# Mutations in a minibinder directed at the RsbRD N-terminal domain

The starting design was an 83-residue minibinder that lay against its target through its second helix, the following loop and two strands. The target was a bacterial RsbT co-antagonist protein RsbRD N-terminal domain-containing protein. All structures and outcomes described here were computed, not measured.

Target sequence: MELPIYEVLQRNEQHILAEWRSKVFSQVPHVSLSGSTSKSQFTDPISYNIEKDTAVIFKWLIKNADDKDLAEALEEICRLRAVQNSKPSEALGFIWALKQVIHQLLANQKIISSNADGLIDVDERIDEIARQSFDFYCACRAQIYELTVNEIKRMYGRDAG

Starting binder sequence: MLDKKKFKIHVISNGGATPEEVEEARERFEEYLDRAIEEVEKESGDKELTEEELERALVLAQQLFLLYMPEGGPFFIFMVEED

Predicted complex (target, then binder):
């Protein structure tokens, strides 16, 4: 039997996703192809994939997706962030935004004190999302940095003068 | 209107890419850059991009490349220099 808090989160899935995505798009500089009223993989592929990834991440949080699904979603969103050359705290801000949305919802519904064990469990799963995101982001940044430095060295390092 | 020929695009891989794969990656990135420039031009309403708008187009092109990158293939990044 799942903790009651997960049923609350599931009932509010669309509200949470809407609030979360609003914060993600407002906190993250990105170039949008969208002027379209229709979102698809072909007309607005970046927004489409971020919406796909956030949905998968939330489903995993409420125990409705596999660990592989989480890893794929986090790897994709973190790689998109890594090419923007943002500070890690800004690039990973989508995680704190999720936590804020969930905690605000639970506070508004006066659920927190009666579900302390459930909130601890949810926060542990958010922490796992954060740990994996940190690893994916840093690995991608390290790869980009290494390739960039090696190319600069190749272009200039052979002939100092 | 920016002329793509005024930019030098460095295609960099993590190794294992053949010269043909490198050239294919360049062609794909250039296609995505053309699309990104078109979208940024529509947003601005101007026919000439500012430096900031060009940077946005370059980020967008790199993000598009990542989304359409084949699994298991070489990893590519792109550095762009003005002539």

Binder helix 2 covered target Pro45, Ile46, Leu80 and Val83, while binder Phe75 and the strands met the target helix bearing Ile144, Leu147 and Glu151. Each mutant was compared with the parent sequence, the best design up to that point. Mutated positions always belong to the binder.

## 1. Asn14His, Arg56Leu, Leu67Met

Asn14 rested on target Leu147, Arg56 grazed target Val31, and Leu67 packed against target Pro45, Ile46, Asn49, Glu76 and Leu80. Predicted target engagement was greatly reduced relative to the parent sequence. No reliable binding mode emerged, so the cause remained unclear.

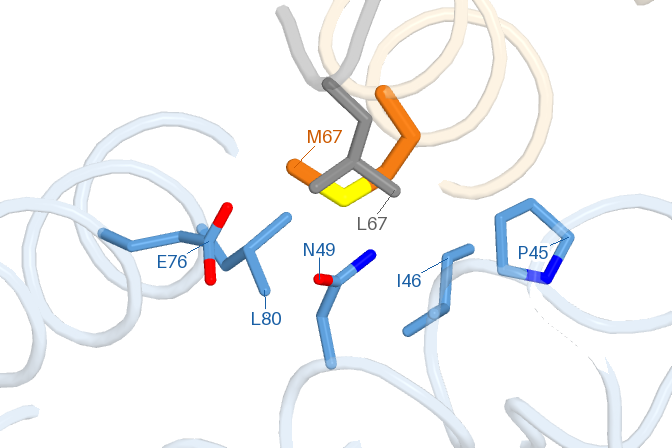
Leu67Met near target Pro45, Ile46 and Leu80, with the old side chain gray, the new one orange and target residues blue. These views use one predicted model apiece and draw its polar contacts as dashes; a bond that most other predictions lack is treated as absent in the text.

## 2. Phe75Met

Phe75, in a loop, lay against target Arg79, Gln143, Ile144 and Leu147. With methionine there, binding was predicted to be compromised. The mutant could not be placed with confidence. A flexible thioether may have filled this site less well than a rigid aromatic ring.

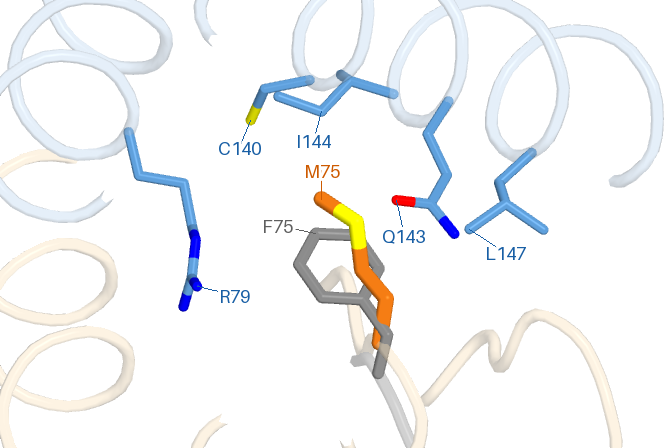
Phe75Met with target Arg79, Gln143, Ile144 and Leu147.

## 3. Ser13Ile, Leu64Trp, Tyr68Val

Ser13 brushed target Leu147, Leu64 packed on target Leu33 and Pro45, and Tyr68 hydrogen-bonded to the backbone of target Gln41. When these mutations were applied, predicted binding went down. The pose was uncertain, although crowding by tryptophan was one possible cause.

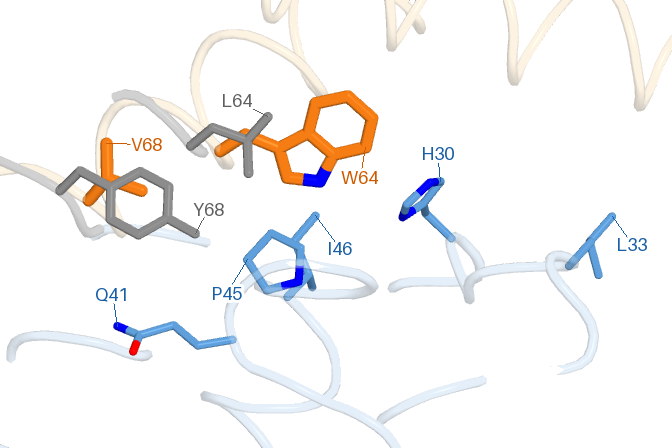
Leu64Trp and Tyr68Val with target Leu33, Gln41 and Pro45.

## 4. Ile12Leu, Leu67Ala, Gly73Ala

Ile12, on strand 1, touched target Leu147 and Glu151. Leu67 sat between target Ile46, Leu80 and their neighbors, and Gly73 had no stable contact. Together, the mutations gave an improved predicted affinity, and this mutant became the parent sequence.

Leu12 kept the same partners and Ala73 stayed clear of the target. Ala67 retained target Pro45 and Ile46, and its backbone hydrogen-bonded to target Asn49. The hydrogen bond from binder Tyr68 moved to the backbone of target Phe42. A smaller side chain at 67 may have let the helix settle closer, but no mutation was tested alone.

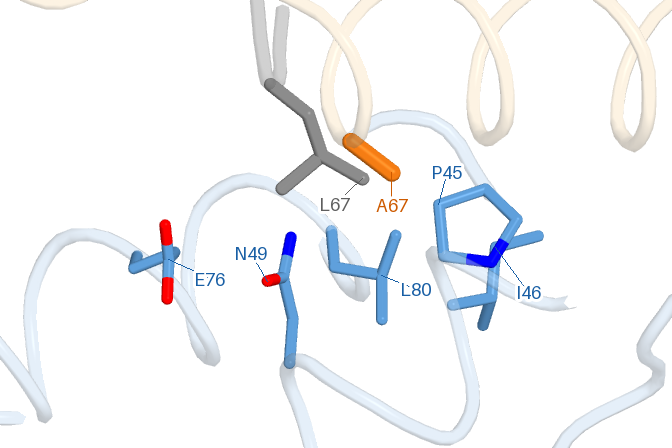
Leu67Ala with target Pro45, Ile46, Asn49 and Leu80.

## 5. Glu39Asp, Met79Asn, Glu81Thr

Glu39, on helix 1, touched target Val31. On strand 2, Met79 packed on target Glu151 and Glu81 grazed target Met155. Computed engagement was reduced relative to the parent sequence. None of the shorter replacements held a contact, and binder His10 lost its hydrogen bond to target Glu151, suggesting that reach mattered at these edges.

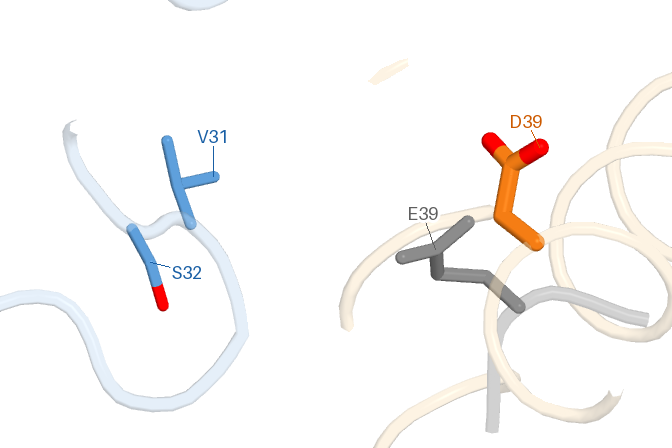
Glu39Asp beside target Val31 and Ser32.

## 6. Gln63Glu, Ala67Ser

Gln63 packed on target Ile46, Leu80 and Val83 and hydrogen-bonded to target Gln84 and the Leu80 backbone. Ala67 faced target Pro45 and Ile46. These mutations were predicted to leave binding essentially untouched, and were not kept. Glu63 lost the bond to Leu80 but retained that to Gln84 and reached target His30. Ser67 reproduced the contacts of alanine, presumably because it was nearly as small.

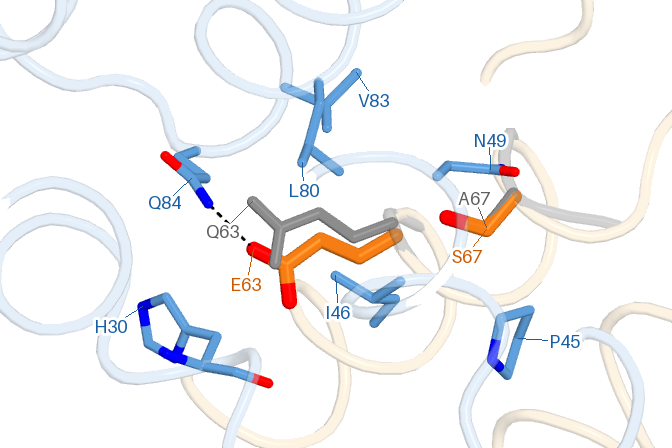
Gln63Glu and Ala67Ser with target His30, Ile46, Asn49 and Gln84.

## 7. Gln63Met, Glu71Pro

Gln63 hydrogen-bonded to target Leu80 and Gln84, whereas Glu71, in the loop, had no steady partner. With both replaced, predicted binding went up, and the mutant became the parent sequence. Met63 gave up the hydrogen bonds and packed on target Pro29, Ile46 and Gln84. Methionine may have suited this largely nonpolar patch, or Pro71, still away from the target, may have stiffened the loop.

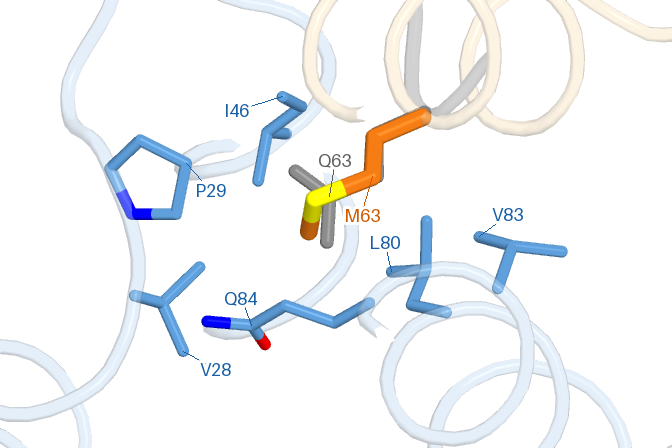
Gln63Met with target Pro29, Ile46, Leu80 and Gln84.

## 8. His10Arg

His10, on strand 1, hydrogen-bonded to target Glu151 and packed on it and on Met155. Introducing arginine roughly conserved the predicted affinity, and the parent sequence was retained. Arg10 formed a salt bridge with Glu151 but approached target Arg154, so attraction and repulsion may have canceled.

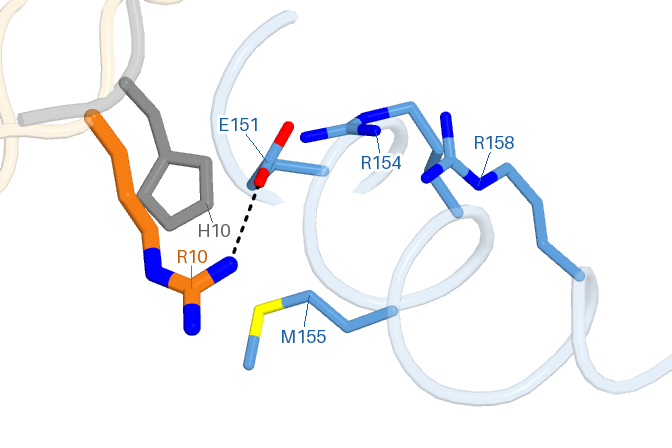
His10Arg with target Glu151, Arg154 and Met155.

## 9. Leu60Phe

Leu60, on helix 2, lay against target loop residues Pro29 and Val31. The phenylalanine mutant showed comparable modelled engagement and was not adopted. Its ring kept both partners and added target Ile46, so the site apparently accepted extra bulk without rewarding it.

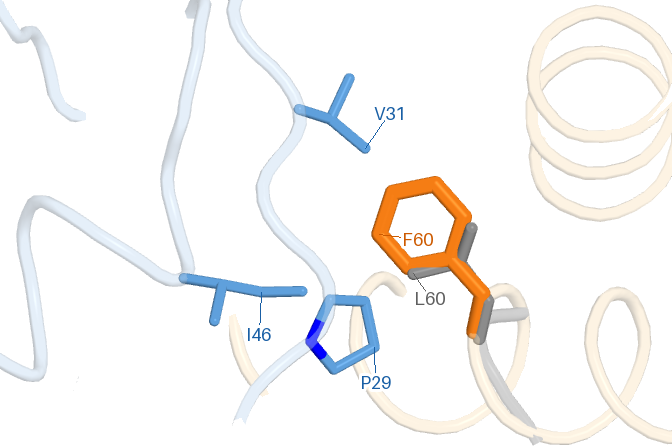
Leu60Phe with target Pro29, Val31 and Ile46.

## 10. His10Asn, Met63Ile

His10 contacted target Glu151 and Met155, and Met63 touched target Pro29, Ile46 and Gln84. With both mutations, binding was predicted to be severely compromised. Asn10 kept the hydrogen bond to Glu151 but lost its packing. Ile63 added target Leu80, while binder Leu64 left target Pro45. Branching close to the backbone at 63 may have disturbed the seating of the helix, though Asn10 could also have been responsible.

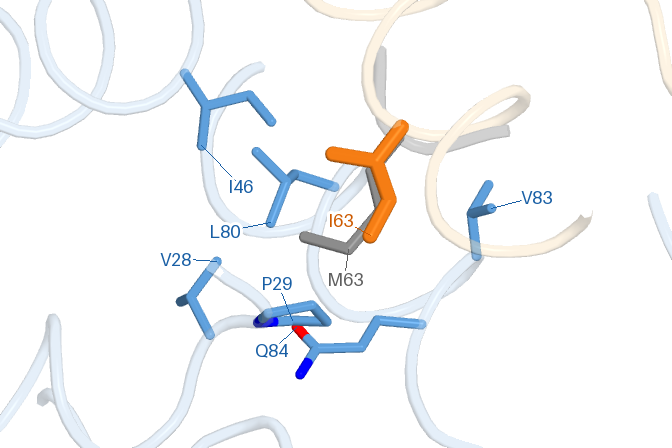
Met63Ile with target Pro29, Ile46, Leu80 and Gln84.

## 11. Val59Glu, Gln62Glu, Leu64Ala

Along helix 2, Val59 touched target Gln84, Gln62 touched target Val83, and Leu64 covered target Val31, Pro45 and Ile46. Predicted binding fell sharply when all three were changed. Glu59 gained a hydrogen bond to Gln84, Glu62 stayed on Val83, and Ala64 kept only Ile46. Binder Tyr68 lost its bond to target Phe42. Placing neighboring carboxylates against an uncharged surface may have been costly.

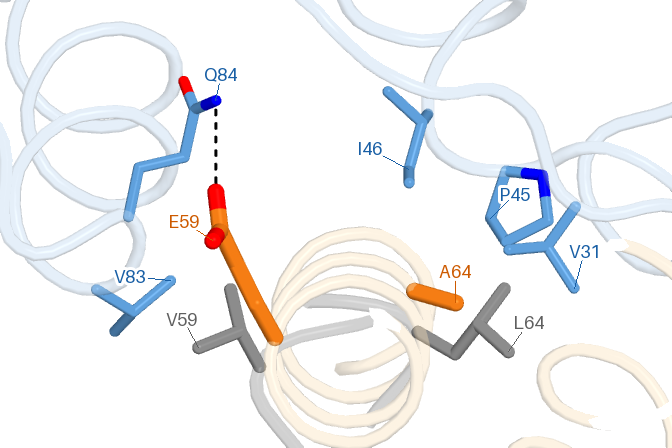
Leu64Ala and Val59Glu with target Pro45, Ile46 and Gln84.

## 12. Val59Leu, Ile77Leu

Val59 rested on target Gln84, and Ile77, on strand 2, spanned target Ile144 and Leu147. The double mutant had a largely conserved predicted affinity and was set aside. Leu59 kept Gln84, while Leu77 held only Ile144. Preserving aliphatic character appeared sufficient at both positions.

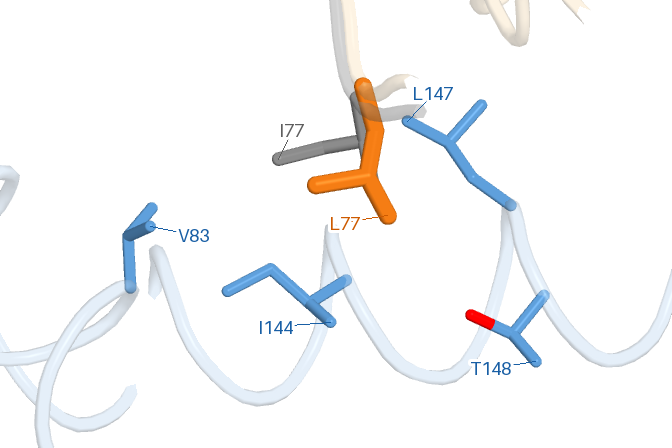
Ile77Leu with target Ile144 and Leu147.

## 13. Leu64Ala, Tyr68Asp

Leu64 covered target Val31, Pro45 and Ile46. Tyr68 packed on target Phe42 and Pro45 and bonded to the Phe42 backbone. Computed engagement was comparable to that of the parent sequence, which was retained. Ala64 touched only Ile46 and Asp68 only Pro45, so the contacts did not explain this tolerance. The result pointed to the glutamates, more than Ala64, as the likely liability in mutant 11.

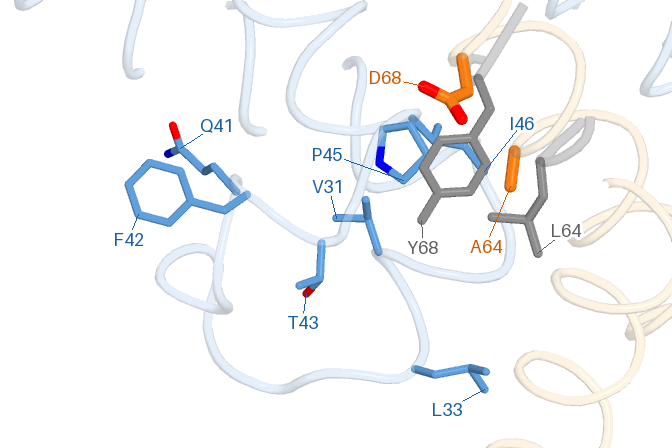
Leu64Ala and Tyr68Asp with target Phe42, Pro45 and Ile46.

## 14. Lys8Ala, Ala67Ile

Lys8, on strand 1, had no lasting contact. Ala67 packed on target Pro45 and Ile46, with its backbone bonded to target Asn49. These mutations were predicted to compromise binding. Ala8 remained off the target. Ile67 reached target Leu80 but lost the Asn49 bond, and binder Tyr68 let go of target Phe42. The larger side chain plausibly propped the helix away, although it was not tested alone.

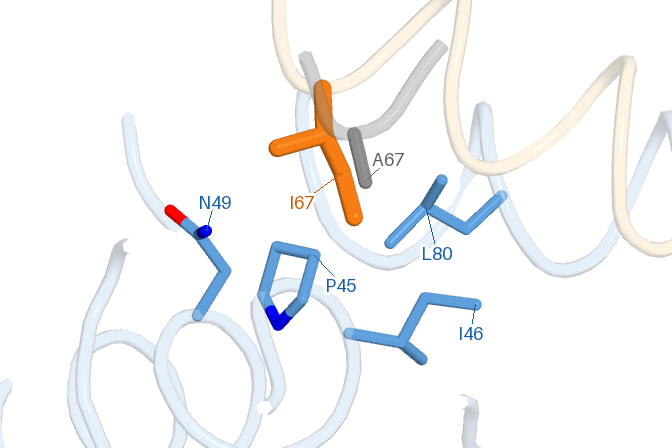
Ala67Ile with target Pro45, Ile46, Asn49 and Leu80.

## 15. Ser13Ala, Val59Leu, Leu66Val

Ser13 grazed target Leu147, Val59 touched target Gln84, and Leu66, on helix 2, packed on target Arg79, Leu80 and Val83. With these mutations, predicted binding stayed about flat, and none was carried forward from this mutant. Ala13 and Leu59 made only glancing contacts. Val66 lost Leu80, while binder Met69 gained target Arg79, perhaps in compensation.

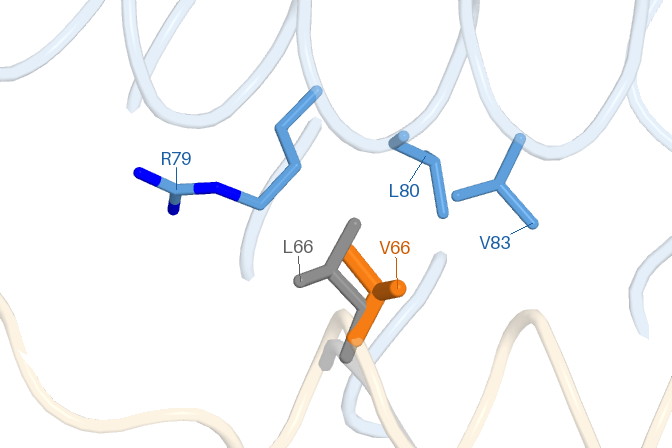
Leu66Val with target Arg79, Leu80 and Val83.

## 16. Leu66Val

Leu66, lying on target Arg79, Leu80 and Val83, was the only position changed. Valine gave an improved predicted affinity, and this mutant became the parent sequence. Val66 kept Arg79 and Val83, while binder His10 stopped packing on target Glu151 and Met155. These losses did not explain the gain, though a shorter side chain may have eased crowding. The accompanying mutations in mutant 15 had apparently masked the benefit.

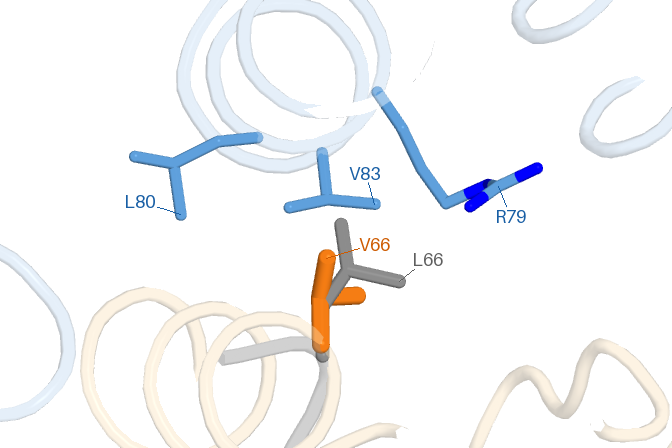
Leu66Val beside target Arg79, Leu80 and Val83.

## 17. Met63Val, Met79His

Met63 contacted target Pro29, Ile46, Leu80 and Gln84, and Met79 lay on target Glu151. Predicted engagement was reduced relative to the parent sequence. Val63 retained only Ile46 and Gln84, and His79 had no steady contact. Either methionine may have been needed for its long, flexible reach.

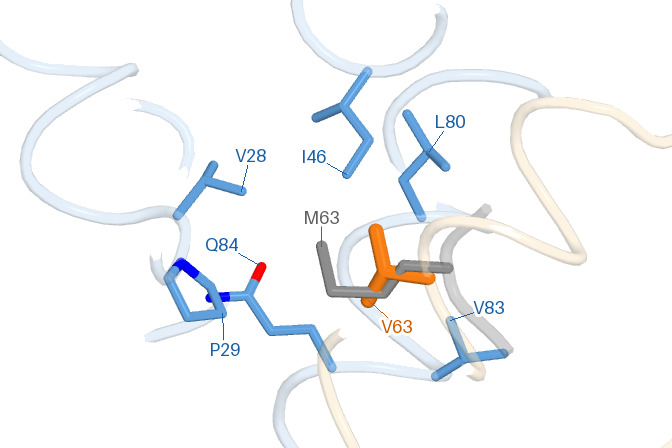
Met63Val with target Pro29, Ile46, Leu80 and Gln84.

## The best design and what the predictions favored

Mutant 16 was the best overall, carrying Ile12Leu, Gln63Met, Leu66Val, Leu67Ala, Glu71Pro and Gly73Ala. Its interface was modelled with confidence, and its predicted binding was far better than that of the starting design.

Final binder sequence: MLDKKKFKIHVLSNGGATPEEVEEARERFEEYLDRAIEEVEKESGDKELTEEELERALVLAQMLFVAYMPPGAPFFIFMVEED

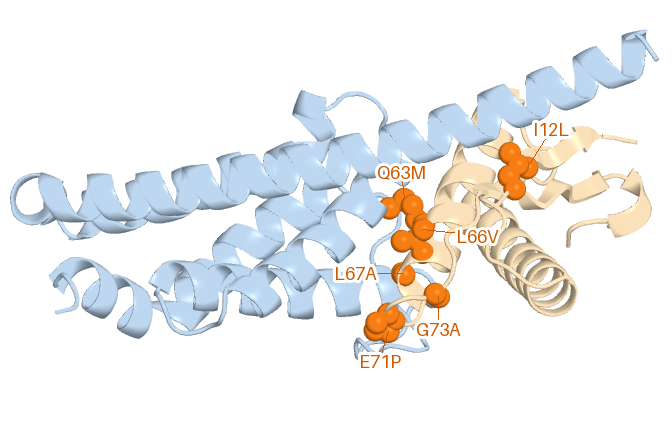
The final complex, with the target pale blue, the binder pale orange and side chains that differ from the start as orange spheres.

The predictions favored a closely fitted, mostly nonpolar helix over target Pro45, Ile46, Leu80 and Val83. The best arrangement had an unbranched methionine at binder position 63, a compact valine at 66, and a small residue at 67 whose backbone could bond to target Asn49. Beyond the helix, they favored aromatic Phe75 against target Arg79 and Ile144, aliphatic residues at 12 and 77 near target Leu147, and Met79 reaching target Glu151. Binder positions 60 and 68 were more permissive, as was 64 toward a smaller residue.

Apart from Phe75Met, the features to avoid were inferred from combined mutations: bulk at 67, isoleucine or valine at 63, paired glutamates at 59 and 62, and polar replacements at 79. Additional contacts did not by themselves improve predicted binding.